Engineer: The target is a DUF6894 domain-containing protein from Sphingomonadales: MADTYPPRSYYFHVRNGQGLIRDEEGQMVSPDKSIRQIAIEGARSVMAADVLEGFLDLSGQIEVDDDRHATILTVRFDEAIVMK

The starting antibody Fv is: VH: EVKLHQSGAELVNPGASVKISCKAPGYTLTSVYLEWVKQRPGHGLEWIGEILPETGYTNYNEKFKDKATFTADTSSNTAYMQLSSLTSDDSAVYYCAKDDPDYWGQGTTVTVSS VL: DIELTQSPSSMYASLGERVTITCKASQDIGNALNWFQQKPGKSPKTLIYHASNLADGVPSRFSGSGSGQDYSLIISSLEFEDMGIYYCLQHHSSPLTFGGGTKLELK

Where do they meet?

Analyst: Mainly at the target's N-terminal stretch around Y5, the loop from S30 to S34, the helix beginning at I35, and the segment from D66 to L73. Numbering is sequential along each chain, and antibody residues carry VH or VL. All structures and binding effects here are computed, not measured. Each variant is compared with the template, the best design so far.

Engineer: What do VH L34T and D102F do?

Analyst: The variant comes out ahead in the prediction and becomes the template. VH 34 has no lasting target contact either way, and VH 102, in CDR-H3, stops touching target Y5. VH V2 now meets that tyrosine, and VH T30 gains a backbone hydrogen bond with target P31, so the benefit may be indirect.

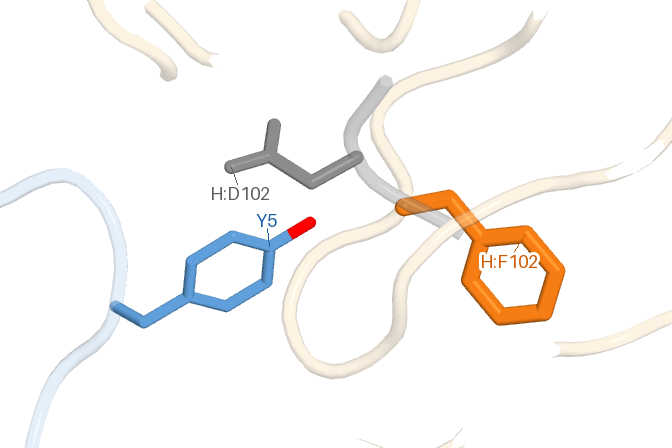
VH D102F near target Y5, with the old side chain gray, the new orange and target residues blue. The close-ups each come from a single predicted structure, whose polar contacts are dashed; a bond that most other predictions lack is treated as absent in the text.

Engineer: And VH E50Y and Y57F with VL H91Y?

Analyst: They underperform badly in silico. In CDR-H2, VH 50 trades its salt bridge with target R68 for a hydrogen bond to target D66, while VH 57 moves from target A70 toward I35. VL 91 still only grazes the arginine. The pose shifts, undoing the new CDR-H1 contacts.

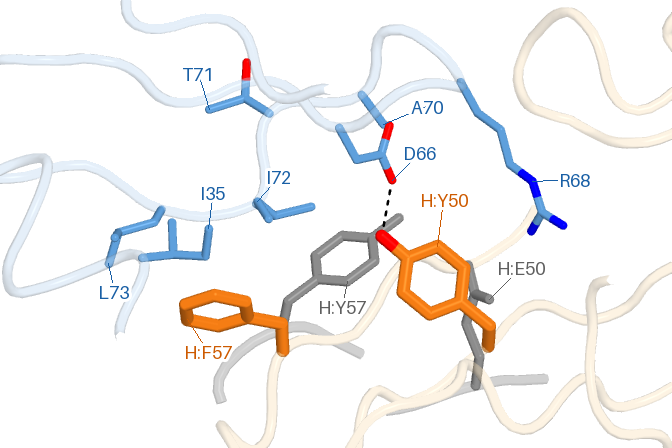
VH E50Y and Y57F with target I35, D66, R68 and I72.

Engineer: What about VH L29I and T30K with VL H92K?

Analyst: That is a far poorer predicted binder. VH 29 loses target Y5, VH 30 loses target P31 through S34, and neighbouring VH S31 loses hydrogen bonds, suggesting CDR-H1 is displaced. VL 92 stays marginal.

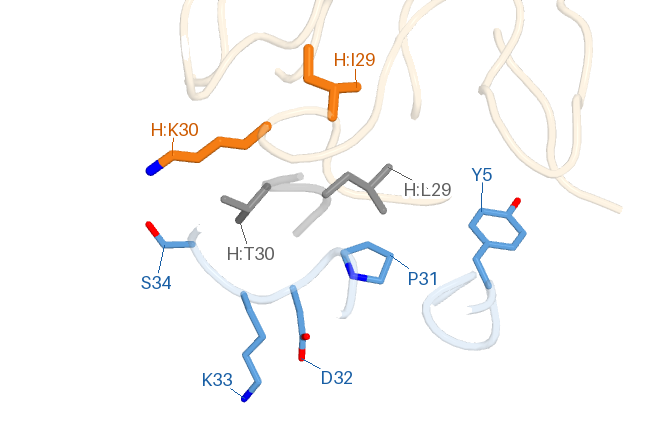
VH L29I and T30K beside target Y5 and P31 through S34.

Engineer: VH Y33M, E54N and P101W?

Analyst: They come out far behind in the prediction, with no reliable placement. In the template, VH Y33 hydrogen-bonds to target D66, VH P101 touches target Y5, and VH E54 accepts backbone hydrogen bonds from target I35 and R36. Carboxylates suit such helix starts, but the culprit isn't isolated.

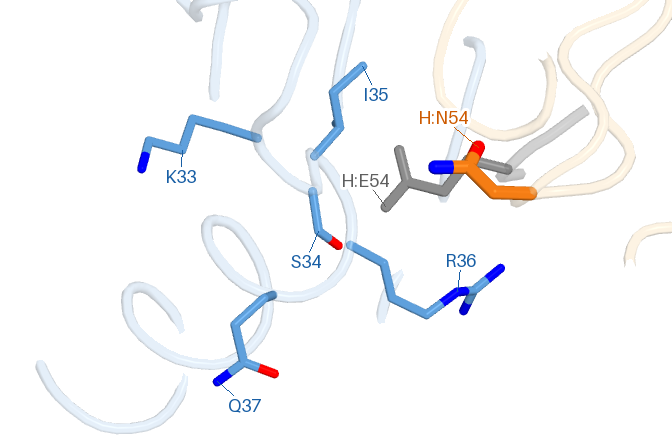
VH E54N, overlaid on the template's pose, near target S34, I35 and R36.

Engineer: How do VH S31K and L52N fare?

Analyst: They underperform heavily in silico, leaving the docking uncertain. VH S31 fits against the backbone of target S30 and P31, where lysine may be too long. Asparagine at VH 52 would put a polar group near target I35 and I72.

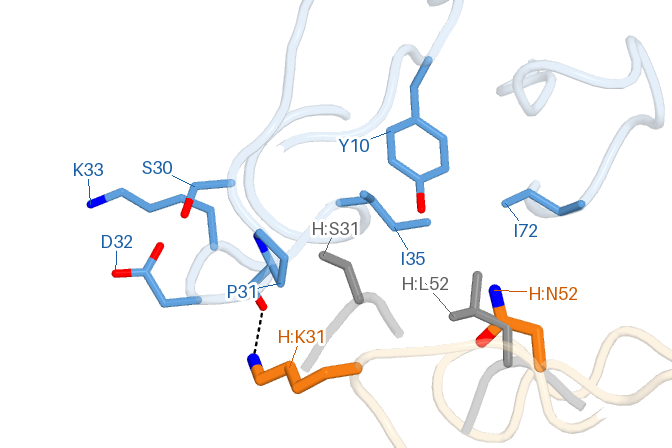
VH S31K and L52N with target S30, P31, I35 and I72.

Engineer: And VH S31A, L52F and D100T?

Analyst: This is a better predicted binder, and the new template. VH A31 makes backbone hydrogen bonds with target Y10, P31 and K33. VH F52 rests against target Y10, I35 and I72, plausibly filling a hydrophobic patch that leucine hardly reached. VH T100 settles against target R8. The credit can't be divided.

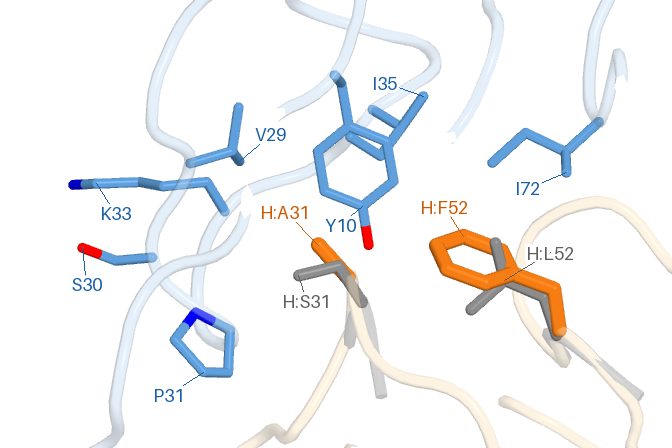
VH S31A and L52F among target Y10, P31, I35 and I72.

Engineer: What of VH T55A and Y103L with VL S93L?

Analyst: They come out behind in the prediction. Both VH mutations remove a hydroxyl and a hydrogen bond to target backbone, VH 55's to I72 and VH 103's to T4, which may explain it. VL 93 remains peripheral.

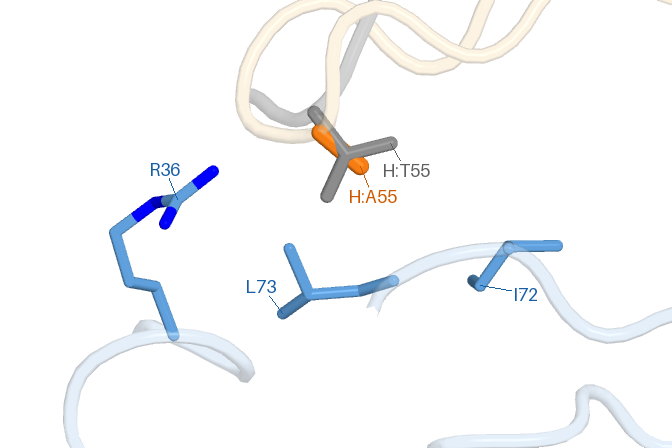
VH T55A near target I72 and L73.

Engineer: VL A32Y and H92K?

Analyst: The prediction is about level, so the template stays. The CDR-L1 tyrosine only brushes target D67, and the CDR-L3 lysine, like the histidine, scarcely reaches target R68.

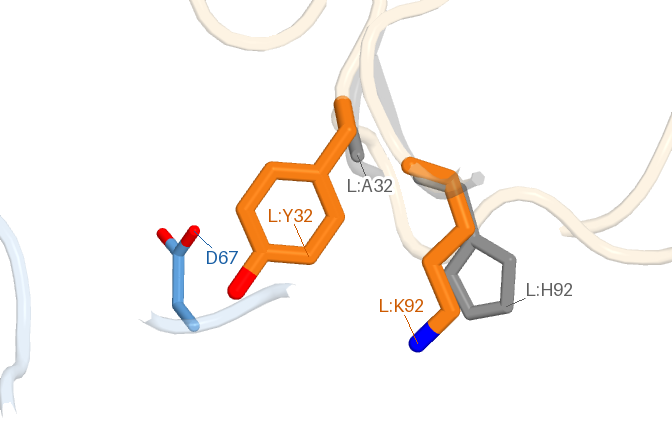
VL A32Y and H92K near target D67.

Engineer: VH T30K with VL S93D?

Analyst: Essentially a tie in silico, and neither is kept. VH K30 preserves the backbone bond to target P31 and the packing against target K33 and S34. VL D93 forms no salt bridge with nearby target R68.

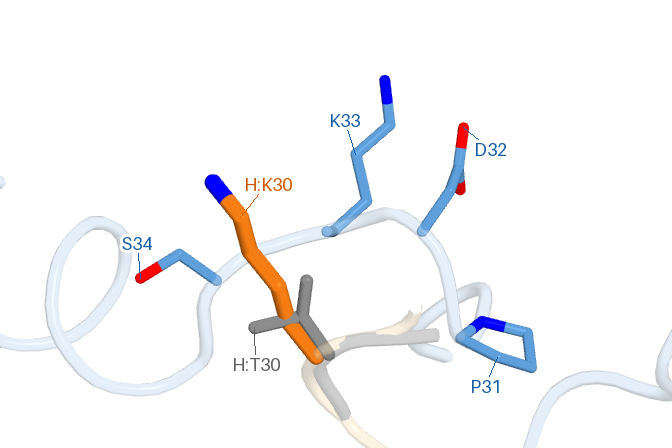
VH T30K beside target P31, K33 and S34.

Engineer: And VH T30K with VL H92K?

Analyst: Predicted binding is about unchanged, as are the contacts, and the template stands. This points to VH L29I as the trouble when all three were combined, though that was on an earlier template.

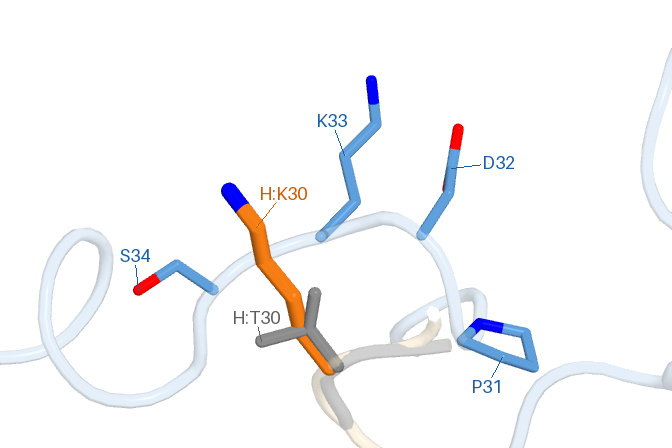
VH T30K along target P31 through S34.

Engineer: What happens with VH Y57G and VL S94G?

Analyst: The variant is a much poorer predicted binder, without a dependable pose. Glycine removes the VH ring lying against target A70 and I72. VL S94 had no lasting contact, although glycines could loosen either loop.

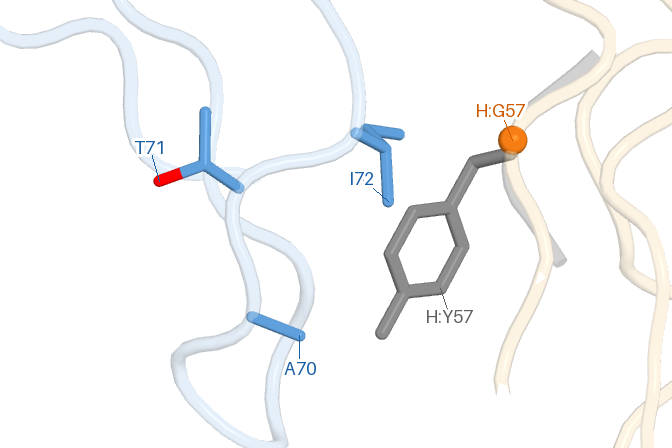
VH Y57G beside target A70, T71 and I72.

Engineer: VH A31S and Y33F?

Analyst: They underperform in silico. VH S31 adds hydrogen bonding but loses alanine's packing against target P31 and I35. VH F33 still touches target D66 but lacks the hydroxyl to bond with it. Either loss could matter.

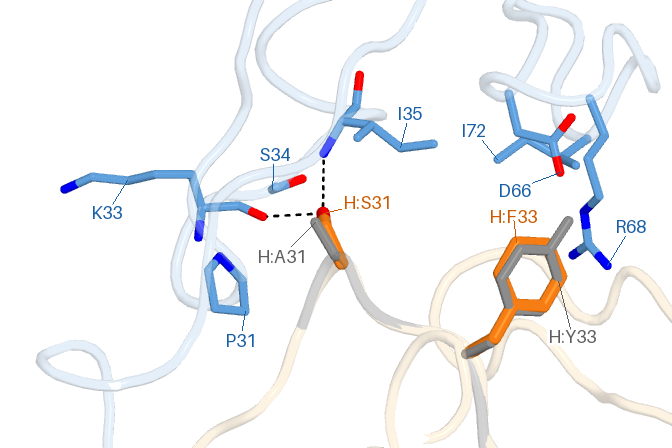
VH A31S and Y33F with target P31, I35 and D66.

Engineer: How about VH Y33L, Y57V and T100F?

Analyst: They fall far behind in the prediction, and no trustworthy pose emerges. Smaller aliphatic groups replace the tyrosines facing target D66, A70 and I72, while phenylalanine may crowd target R8.

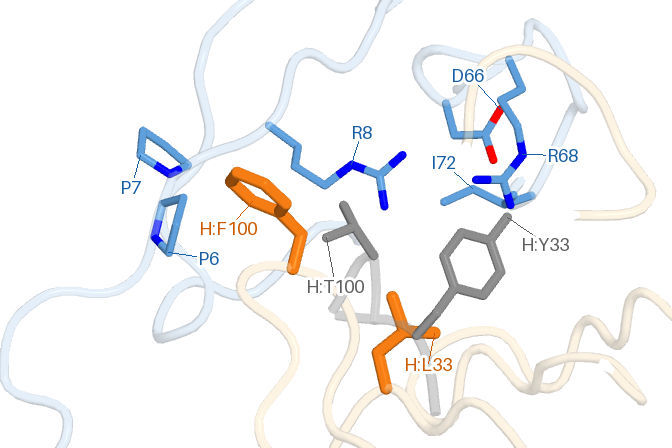
VH Y33L and T100F, overlaid on the template's pose, near target R8 and D66.

Engineer: VH T30D and Y33F with VL S93Y?

Analyst: A far poorer predicted binder. The hydrogen bond to target D66 disappears again. VH D30 keeps its backbone bond but stops packing against target K33 and S34, and VL 93 loses its faint touch on target R68.

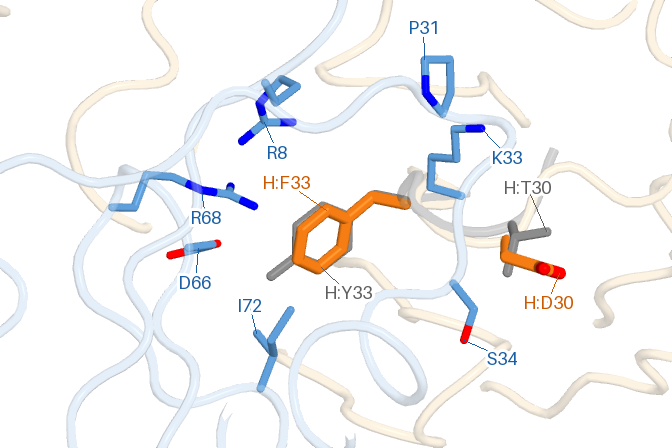
VH T30D and Y33F with target K33, S34 and D66.

Engineer: And VH L29W and V32W?

Analyst: They come out behind in the prediction. Both CDR-H1 tryptophans reach target Y5, but VH Y33 loses packing on target D66 and VH T100 on target R8. The bulk may disturb its neighbours.

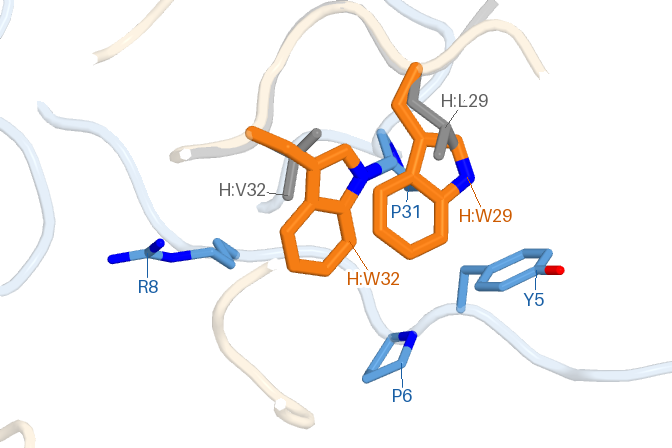
VH L29W and V32W near target Y5, R8 and P31.

Engineer: VH V32L, E54V and Y103F?

Analyst: These underperform severely in silico, with no credible placement. Valine cannot cap the target helix as VH E54 does, VH 103 loses the hydroxyl facing target T4, and VH 32 grows beside target P31. Any could contribute.

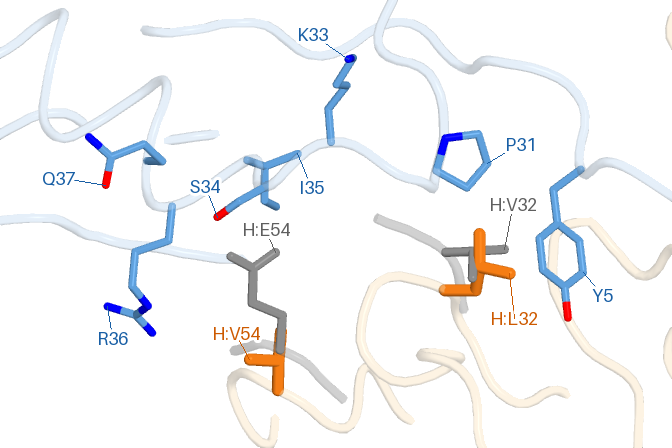
VH V32L and E54V with target P31, S34, I35 and R36.

Engineer: What about VH T30K and P101F with VL S93D?

Analyst: The variant outperforms in silico and becomes the template. The other two mutations were neutral together, which implicates VH P101F. The phenylalanine has no lasting target contact, but VH D99 now hydrogen-bonds to target Y5's backbone and VH T100 packs against that residue. Replacing proline may let CDR-H3 settle differently.

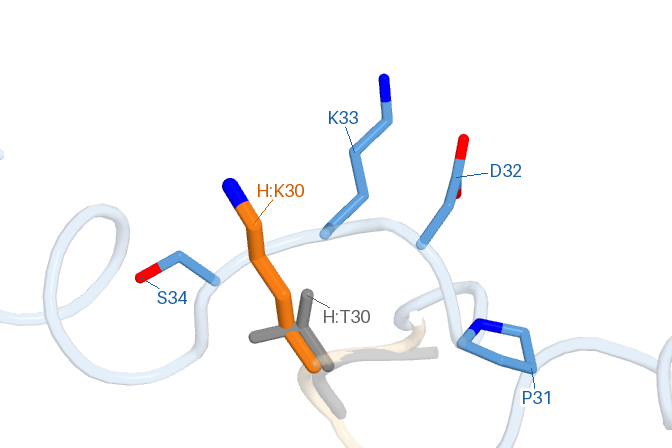
VH T30K next to target P31, K33 and S34.

Engineer: And VH L29K with VL Y49N and L96I?

Analyst: They come out far behind in the prediction. Framework position VL 49 loses target Y5 and P6, and VL 96 withdraws from target R68. VH 29 still touches target P31, but the pose shifts and the new CDR-H3 contacts with target Y5 vanish.

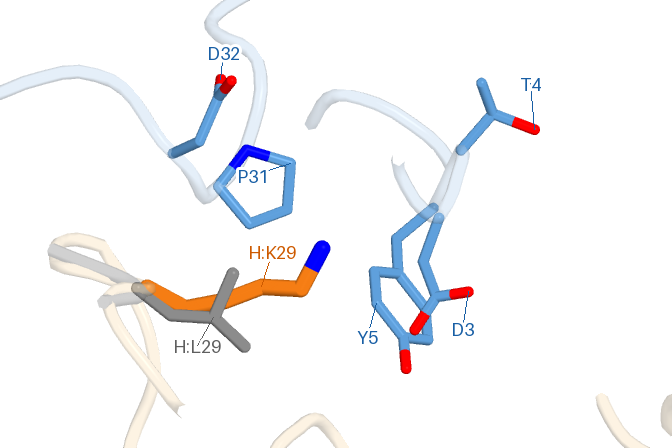
VH L29K near target Y5 and P31.

Engineer: Which design is best overall?

Analyst: The one carrying VH T30K, S31A, L34T, L52F, D100T, P101F and D102F with VL S93D. It is a far better predicted binder than the start, with a confidently modelled interface: VH: EVKLHQSGAELVNPGASVKISCKAPGYTLKAVYTEWVKQRPGHGLEWIGEIFPETGYTNYNEKFKDKATFTADTSSNTAYMQLSSLTSDDSAVYYCAKDTFFYWGQGTTVTVSS VL: DIELTQSPSSMYASLGERVTITCKASQDIGNALNWFQQKPGKSPKTLIYHASNLADGVPSRFSGSGSGQDYSLIISSLEFEDMGIYYCLQHHDSPLTFGGGTKLELK

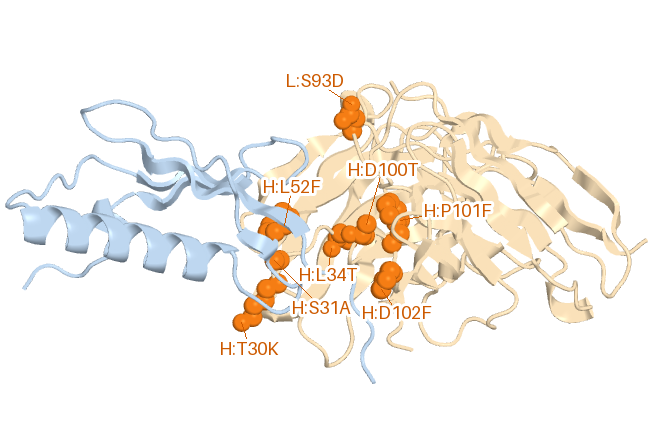
The final complex, with target pale blue, binder pale orange and side chains differing from the start as orange spheres.

Engineer: So what does this target want?

Analyst: The predictions favor a small residue at VH 31, with CDR-H1 bonding backbone to backbone along target P31 and K33. They favor aromatic rings at VH 52 and 57 over the patch around target I72, glutamates at VH 54 for the helix start and VH 50 for target R68, and hydroxyls at VH 33 for target D66 and VH 55 and 103 for target backbone. Around target Y5 and R8, they favor VL Y49, threonine at VH 100 and phenylalanine replacing proline at VH 101.

They argue against bulking up VH 29, 31 or 32, stripping those rings, or removing those polar groups, while VL 32 and 92 seem to matter little. Most mutations came in groups, so these single-position preferences remain inferences.